# Fitting a nanobody to a helix and loop surface of a Meiothermus protein

A surface that mixes exposed leucines with charged side chains and a proline-rich loop poses a chemical problem: a binder has to cover the nonpolar atoms without stranding the polar ones away from water. Such a site was examined on the polymerase nucleotidyl transferase domain-containing protein from Meiothermus. All structures and binding outcomes described here were computed predictions, not measurements.

Target sequence: MTIRERILKQLDALSPAQLAELLDDLEARTRPPLNKEAVLALREPIRALAQRYGVERLWLFGSVVRGTAQAGSDVDFLAQFARAKLEDRLDFKEGLEALLGWPVEVVEVAHLHPEVQESIWAEAVEL

Starting nanobody (VHH): EVQLVESGGGVVQPGGSLRLSCVASRIIFSLYIFAWYRQTPGNQRDWLATINTGGSTFYADSVKGRFTVSRDNAKNTVYLQMNSLRPEDTALYYCRDIYFDYWGQGTLVTVSS

Modelled complex:
Amino acid sequence: MTIRERILKQLDALSPAQLAELLDDLEARTRPPLNKEAVLALREPIRALAQRYGVERLWLFGSVVRGTAQAGSDVDFLAQFARAKLEDRLDFKEGLEALLGWPVEVVEVAHLHPEVQESIWAEAVEL
Amino acid sequence: EVQLVESGGGVVQPGGSLRLSCVASRIIFSLYIFAWYRQTPGNQRDWLATINTGGSTFYADSVKGRFTVSRDNAKNTVYLQMNSLRPEDTALYYCRDIYFDYWGQGTLVTVSS
Repeated sequence: MTIRERILKQLDALSPAQLAELLDDLEARTRPPLNKEAVLALREPIRALAQRYGVERLWLFGSVVRGTAQAGSDVDFLAQFARAKLEDRLDFKEGLEALLGWPVEVVEVAHLHPEVQESIWAEAVEL
Repeated sequence: EVQLVESGGGVVQPGGSLRLSCVASRIIFSLYIFAWYRQTPGNQRDWLATINTGGSTFYADSVKGRFTVSRDNAKNTVYLQMNSLRPEDTALYYCRDIYFDYWGQGTLVTVSS
């Protein structure tokens, strides 16, 4: 009996609640990894969010750009804000997380650590 | 491979309404983000609306308040409800799957008296 056949046979023994939990797990496992192309395909709604929260320029960087993103990786954005307001960064981050359905990190250009600037700018893709 | 098929286009008077449909095949529909675009001859495709996996919606300013994107996961279908249509809404309308970057063939909407 194949693994598939064993799984199908066991489904008959599950309650509706157990099936719902199993379906949630399966959907999470079968979701395609968020990649650079998918993020760039969403650039228009991303730019709309950026405009709403005062972001003048925006870049994508990190493991998504490098093609090394794994489950649990954040989508990393570098943002240049017109004004330094903490709530705008947090609201922008939340808006991006809602849009992408994926954890997001927003780093402000003004707060880039000198030790990582060269590597980040070398890979950064402007949105 | 993913196939997207738009339908529901047609001719409508200014101020009228249409509902477009986009049926997706060969994907687990609930896991993907979909968007609507439109295009007039000689121009780039313009983004109109996006709906994410959780059903949250995002709109271009040009259509906010007039167009509504929705999804029915049981039918593998994304909808675009278009109200208060204007002659400038005349275009070929496309749906797009964000993850695989597939586009449908388009459905034509003509708004004229």

Numbering is sequential along each chain and follows no antibody scheme. In the starting model, the binder's CDR1 met target E27, R31 and L42, CDR2 met target A98 and L99, and CDR3 met target P32, L34, A41 and L42. Framework residue W47 rested on target E44 and P45. Each mutant was made from, and compared with, the best design up to that point, called the parent sequence.

## The helical surface around target A41, L42 and L99

As a result of I33V and F58Y, much of the predicted affinity was lost. In the parent sequence, binder I33 lay against target L42, and binder F58 against target A98 and L99. The mutant could not be placed reliably on the target. A shorter side chain at one nonpolar contact or an added hydroxyl at the other could each have been responsible.

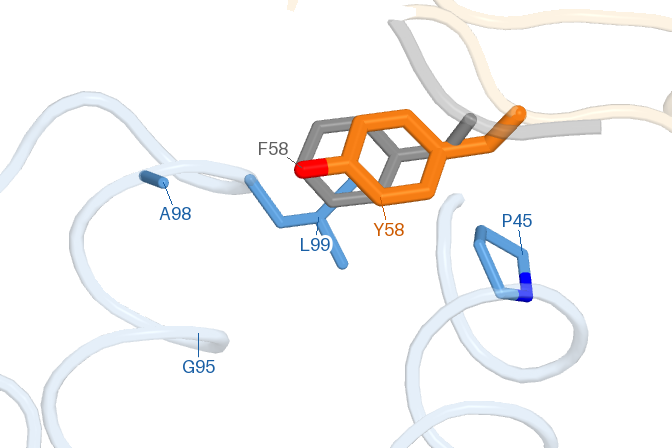
Binder F58Y near target P45, A98 and L99, with the old side chain in gray, the new one in orange and target residues in blue. Dashes in these pictures mark polar contacts in a single prediction; some don't hold up in repeat predictions, and the text doesn't count them.

I33M appeared to help predicted binding. Methionine kept the contact with target L42 and also reached target L100, while binder N52 gained a hydrogen bond to the backbone of target L99. A longer, unbranched side chain probably settled more easily among these leucines. The replacement was carried forward.

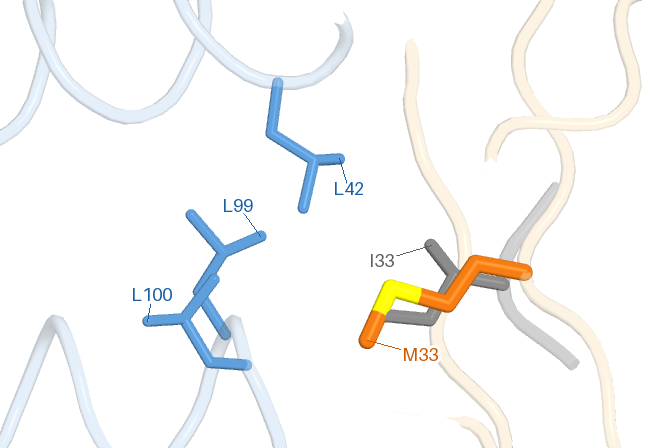
Binder I33M with target L42, L99 and L100.

R96L yielded a binder predicted to grip the target far less firmly than the parent sequence. Binder R96 had both rested against target A41 and hydrogen-bonded to its backbone. Leucine's side chain cannot form that bond, which may explain why no dependable binding arrangement emerged. Arginine was retained.

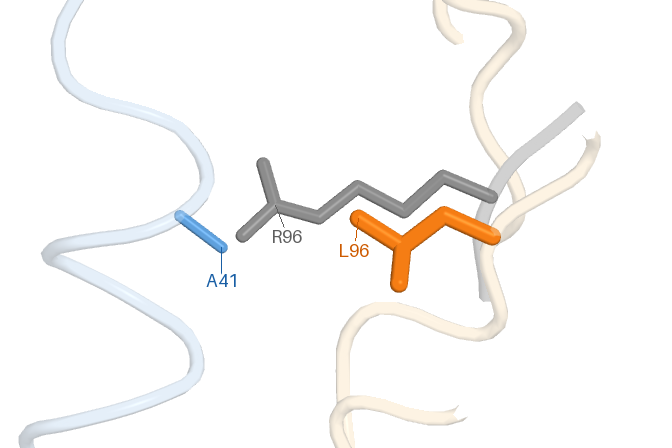
Binder R96L beside target A41.

The combination of L31E and F58T hurt predicted binding severely and was discarded. Binder L31 had contacted target T30, and binder F58 had covered target A98 and L99, but the mutant's position was too uncertain to assign contacts. Both replacements exchanged nonpolar surface for polar groups, and their separate costs could not be determined.

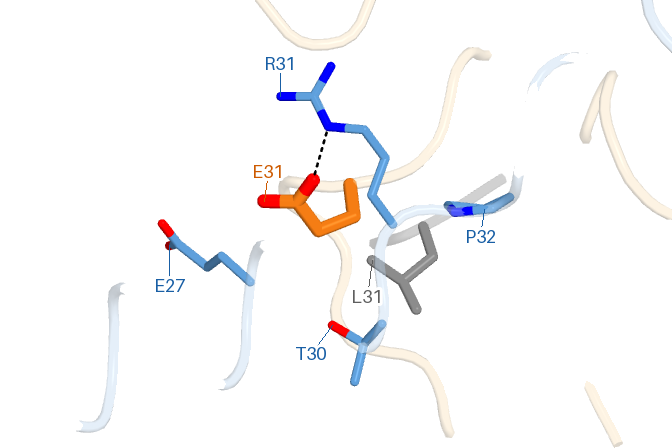
Binder L31E among target E27, T30, R31 and P32.

Predicted binding with T50M worsened sharply. Binder T50, in CDR2, had only grazed target L42, P45 and L99, and with methionine there no convincing complex formed. The light contact might have suggested a gap to fill, but the space was probably too tight for a larger side chain. Threonine stayed.

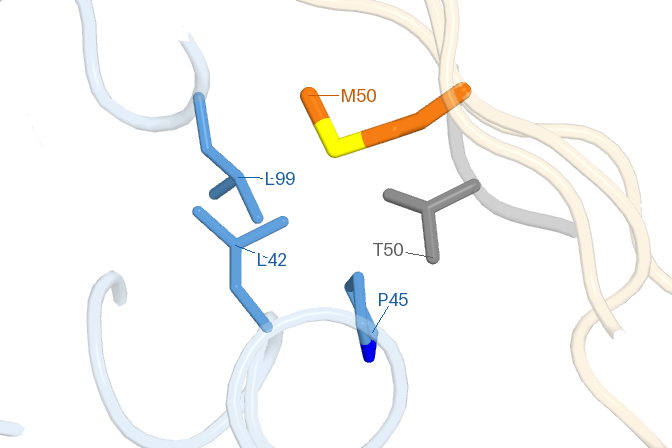
Binder T50M facing target L42, P45 and L99.

## The CDR3 contacts and neighbouring CDR2 positions

The mutant carrying T53E and I98F performed far worse than the parent sequence in the prediction and was dropped. Binder T53 had brushed target R31, while binder I98 sat against target A38, A41 and L42. No reliable contacts could be read from the mutant. A rigid ring may have crowded the helix, outweighing any attraction between the new glutamate and the target arginine, although neither replacement was tested alone.

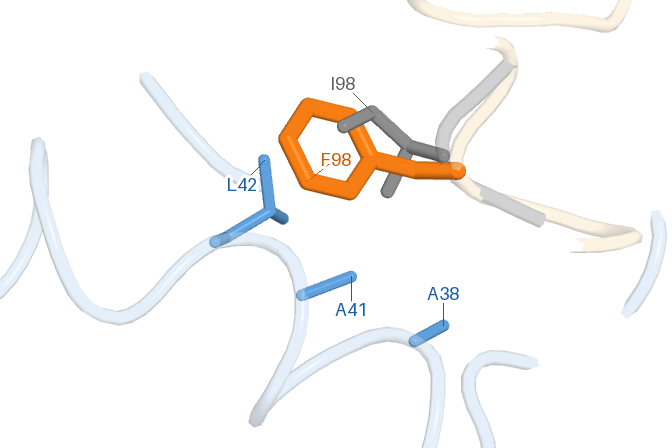
Binder I98F, overlaid on the earlier design's pose, with target A38, A41 and L42.

With T50W and Y99F, predicted affinity fell steeply, and neither was kept. Binder T50 had lightly touched target L42, P45 and L99, and binder Y99 had lain on target P32 and L34. The mutant had no well-defined placement. Crowding by tryptophan would agree with the T50M result, though loss of the tyrosine hydroxyl could also have contributed.

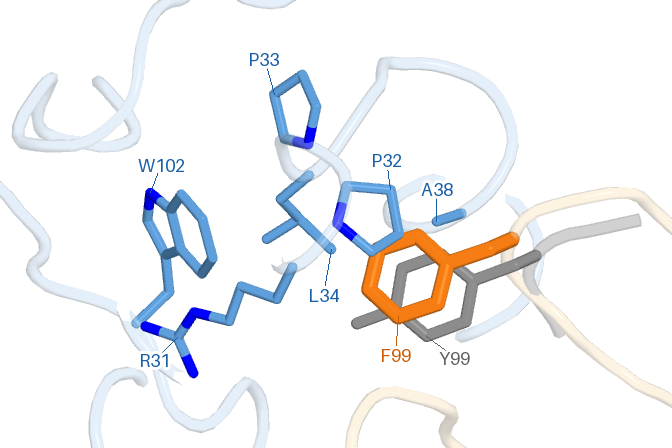
Binder Y99F near target P32, P33, L34 and A38.

## CDR2 and its surroundings near target A98

F58I appeared to do great harm to predicted binding and was rejected. The parent's aromatic ring had covered target A98 and L99, whereas the isoleucine mutant could not be positioned with confidence. Because isoleucine is also nonpolar, this single replacement suggested that the size or flat shape of phenylalanine mattered beyond its hydrophobicity.

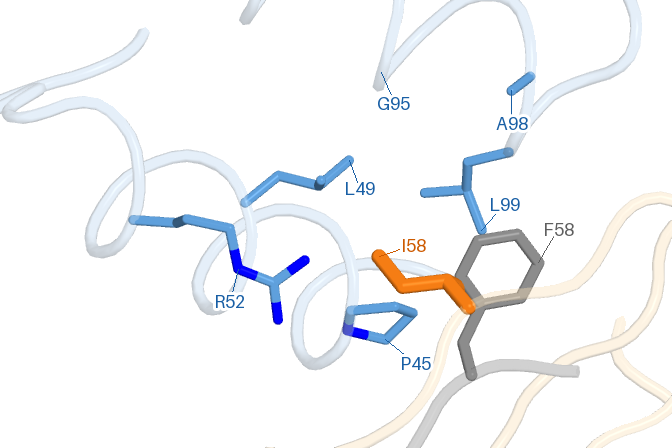
Binder F58I with target P45, L49, A98 and L99.

Y32R with F58M gave a binder expected to hold the target much less firmly, so the parent sequence stood. Binder Y32 had made only glancing contact with target P32, while binder F58 had lain on target A98 and L99. The new contacts could not be established. Methionine plausibly failed to substitute for the ring, as isoleucine had, but a cost from the added arginine could not be excluded.

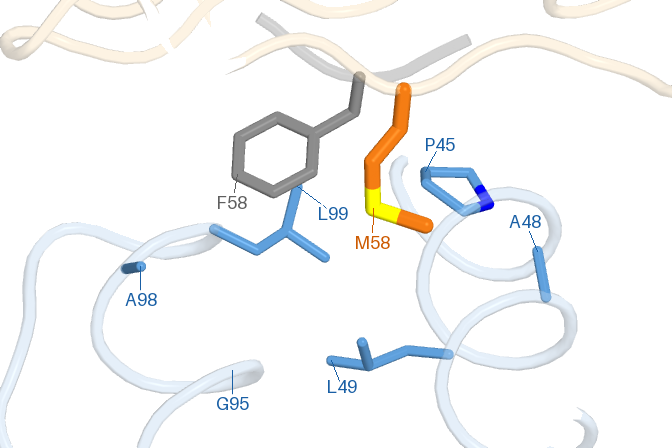
Binder F58M with target P45, A48, L49, A98 and L99.

The triple replacement Y32H, S56R and D101N helped predicted binding. Binder H32 skimmed target P32 and binder R56 skimmed target A98, just as their predecessors had, and binder position 101 had no persistent target contact before or after. The contacts therefore did not explain the gain. All three replacements entered the parent sequence.

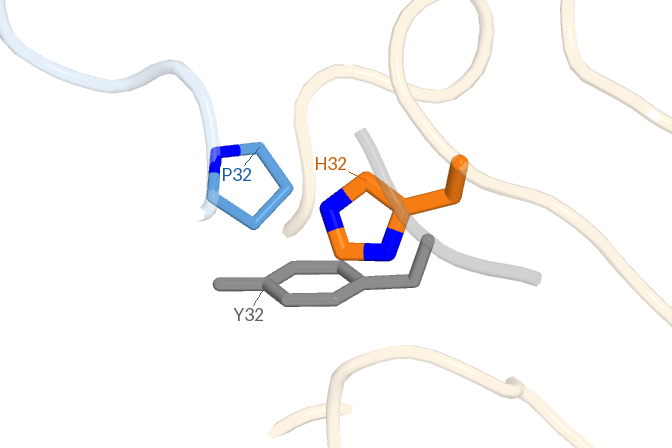
Binder Y32H beside target P32.

Modelled binding with R56G and T57A improved. Glycine gave up the arginine's marginal contact with target A98, and neither threonine nor alanine at binder position 57 touched the target consistently. The smaller residues may have eased the conformation of CDR2, but no new contact accounted for the result. Both were carried forward.

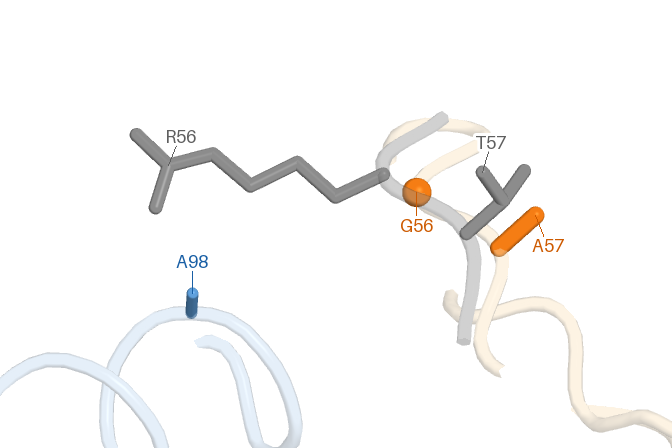
Binder R56G and T57A near target A98.

The T50I mutant fared far worse than the parent sequence in the prediction and was set aside. Isoleucine pressed against target L42 and L99, which threonine had only grazed, but binder framework residue Y37 lost both its hydrogen bond and its packing with target E44. In line with the methionine and tryptophan mutants, added bulk here probably disturbed the fit of the surrounding surface. Closer contact at one position thus came with a poorer interface overall.

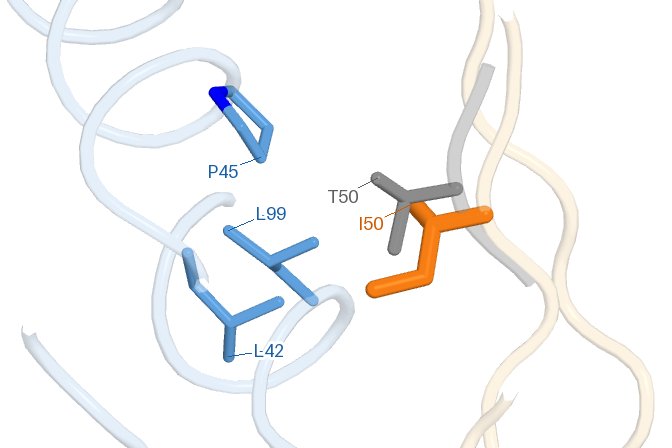
Binder T50I facing target L42, P45 and L99.

As a result of G56R and F100S, predicted affinity was neither appreciably gained nor lost. Unlike glycine, binder R56 lay against target A98, while binder position 100 made no lasting target contact with either side chain. The added contact may have been worth little, or it may have been offset by F100S. The parent sequence remained unchanged.

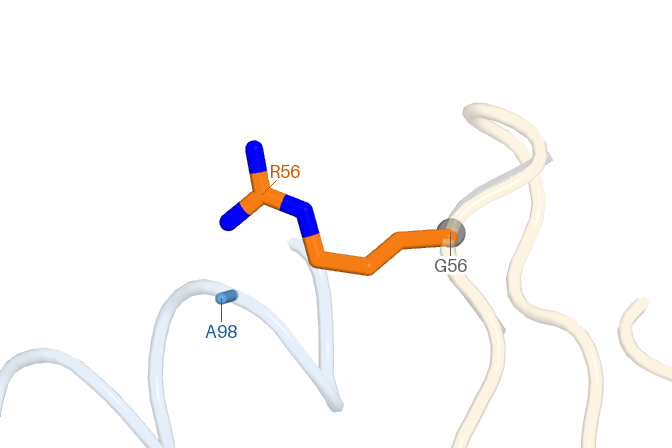
Binder G56R beside target A98.

## CDR1 and CDR3 around the target's proline-rich loop

L31Y together with Y99R appeared to help predicted binding. Binder Y31 kept leucine's contacts with target E27, T30 and P32, added target R31, and hydrogen-bonded to target T30. Binder R99 gave up tyrosine's packing on target L34 and A38, but stayed against target P32 and formed hydrogen bonds to the backbone of target P32 and P33. Elsewhere, binder I28 gained contact with target E27, and binder T53 with target R31.

Proline offers a backbone carbonyl but no amide hydrogen, so a donor such as arginine plausibly suited this loop. Both replacements were kept, and their individual shares remained unknown.

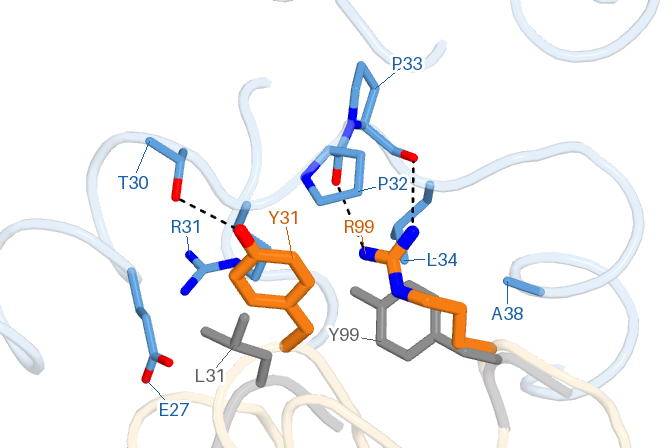
Binder L31Y and Y99R with target E27, T30, R31, P32, P33, L34 and A38.

Y31K with N101Y produced a binder with a much weaker predicted grip, and the pair was rejected. Binder Y31 had spanned target E27, T30, R31 and P32, whereas lysine scarcely reached target E27. Binder Y101 lost asparagine's faint contact with target A41. Binder I28 and S30 also lost their interactions with target E27, as did binder T53 with target R31. These losses clustered around binder position 31, suggesting that its ring had helped to seat the neighbouring residues.

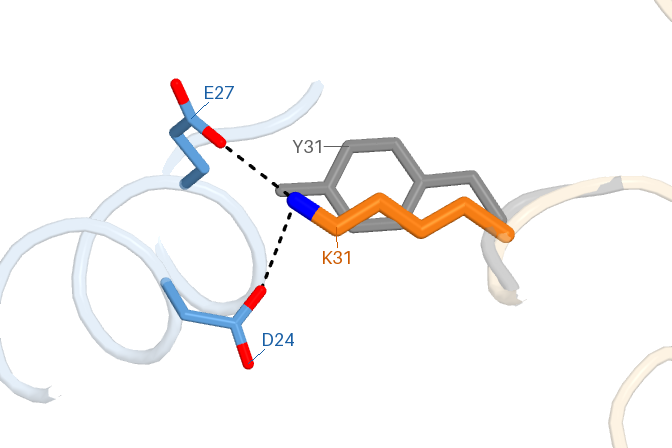
Binder Y31K near target D24 and E27, with the earlier binder overlaid on the new pose.

Predicted binding with Y31W and N101V improved, and both were adopted. Tryptophan covered target E27, T30, R31 and P32 as tyrosine had, but hydrogen-bonded to the backbone of target E27 in place of target T30. Binder V101 rested on target E37 and A41, where asparagine had only brushed the latter. Binder N52 lost its hydrogen bond to the backbone of target L99. The broader ring, the added valine contact or both presumably outweighed that loss.

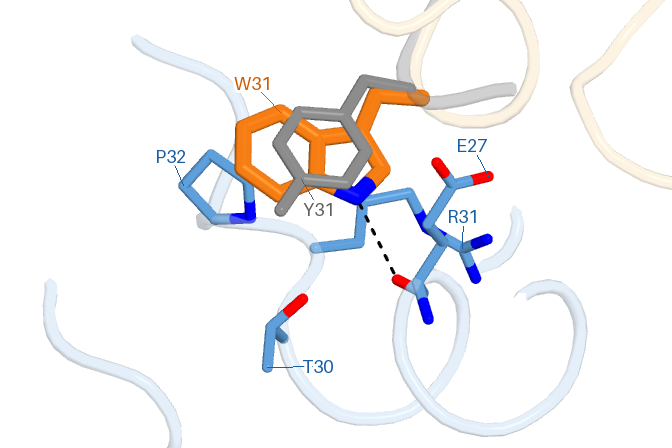
Binder Y31W among target E27, T30, R31 and P32.

## The whole interface

The best design carried L31W, Y32H, I33M, S56G, T57A, Y99R and D101V. It was predicted to bind far better than the starting nanobody, and its interface was modelled with confidence.

Final sequence: EVQLVESGGGVVQPGGSLRLSCVASRIIFSWHMFAWYRQTPGNQRDWLATINTGGGAFYADSVKGRFTVSRDNAKNTVYLQMNSLRPEDTALYYCRDIRFVYWGQGTLVTVSS

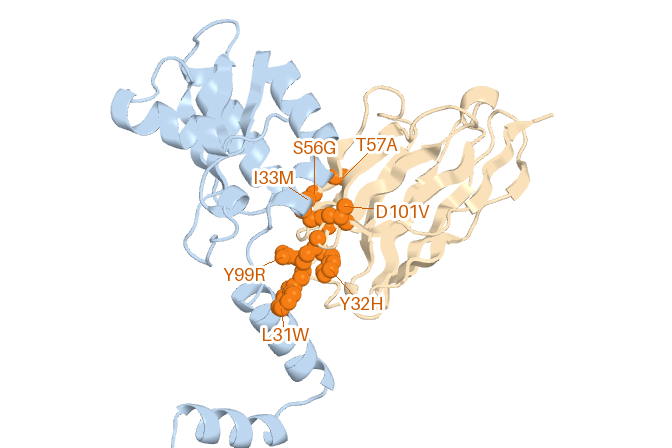
The final complex, with the target in pale blue, the binder in pale orange and side chains that differ from the start as orange spheres.

Around the target's proline-rich loop, the predictions favored a large aromatic residue able to donate a hydrogen bond at binder position 31, and arginine at binder position 99 to reach the backbone carbonyls. Both preferences were inferred from paired replacements. Along the helices, they favored flexible, nonpolar M33 against target L42 and L99, the F58 ring over target A98 and L99, and R96 bonded to the backbone of target A41. The binder's aliphatic I98 and V101 extended that surface. Binder S30, Y37 and N52 supplied hydrogen bonds and W47 supplied packing, although none of these was varied.

The predictions argued against enlarging binder T50, replacing binder F58 or exchanging binder R96 for leucine. Less certainly, they disfavored a charged residue at binder position 31 and a ring at binder position 98. Binder K64 and R99 remained near like charges, target R52 and R31 respectively, at an unknown cost. Overall, the favored binder combined closely fitted nonpolar side chains over the target's leucines and alanines with hydrogen-bond donors directed at its exposed backbone.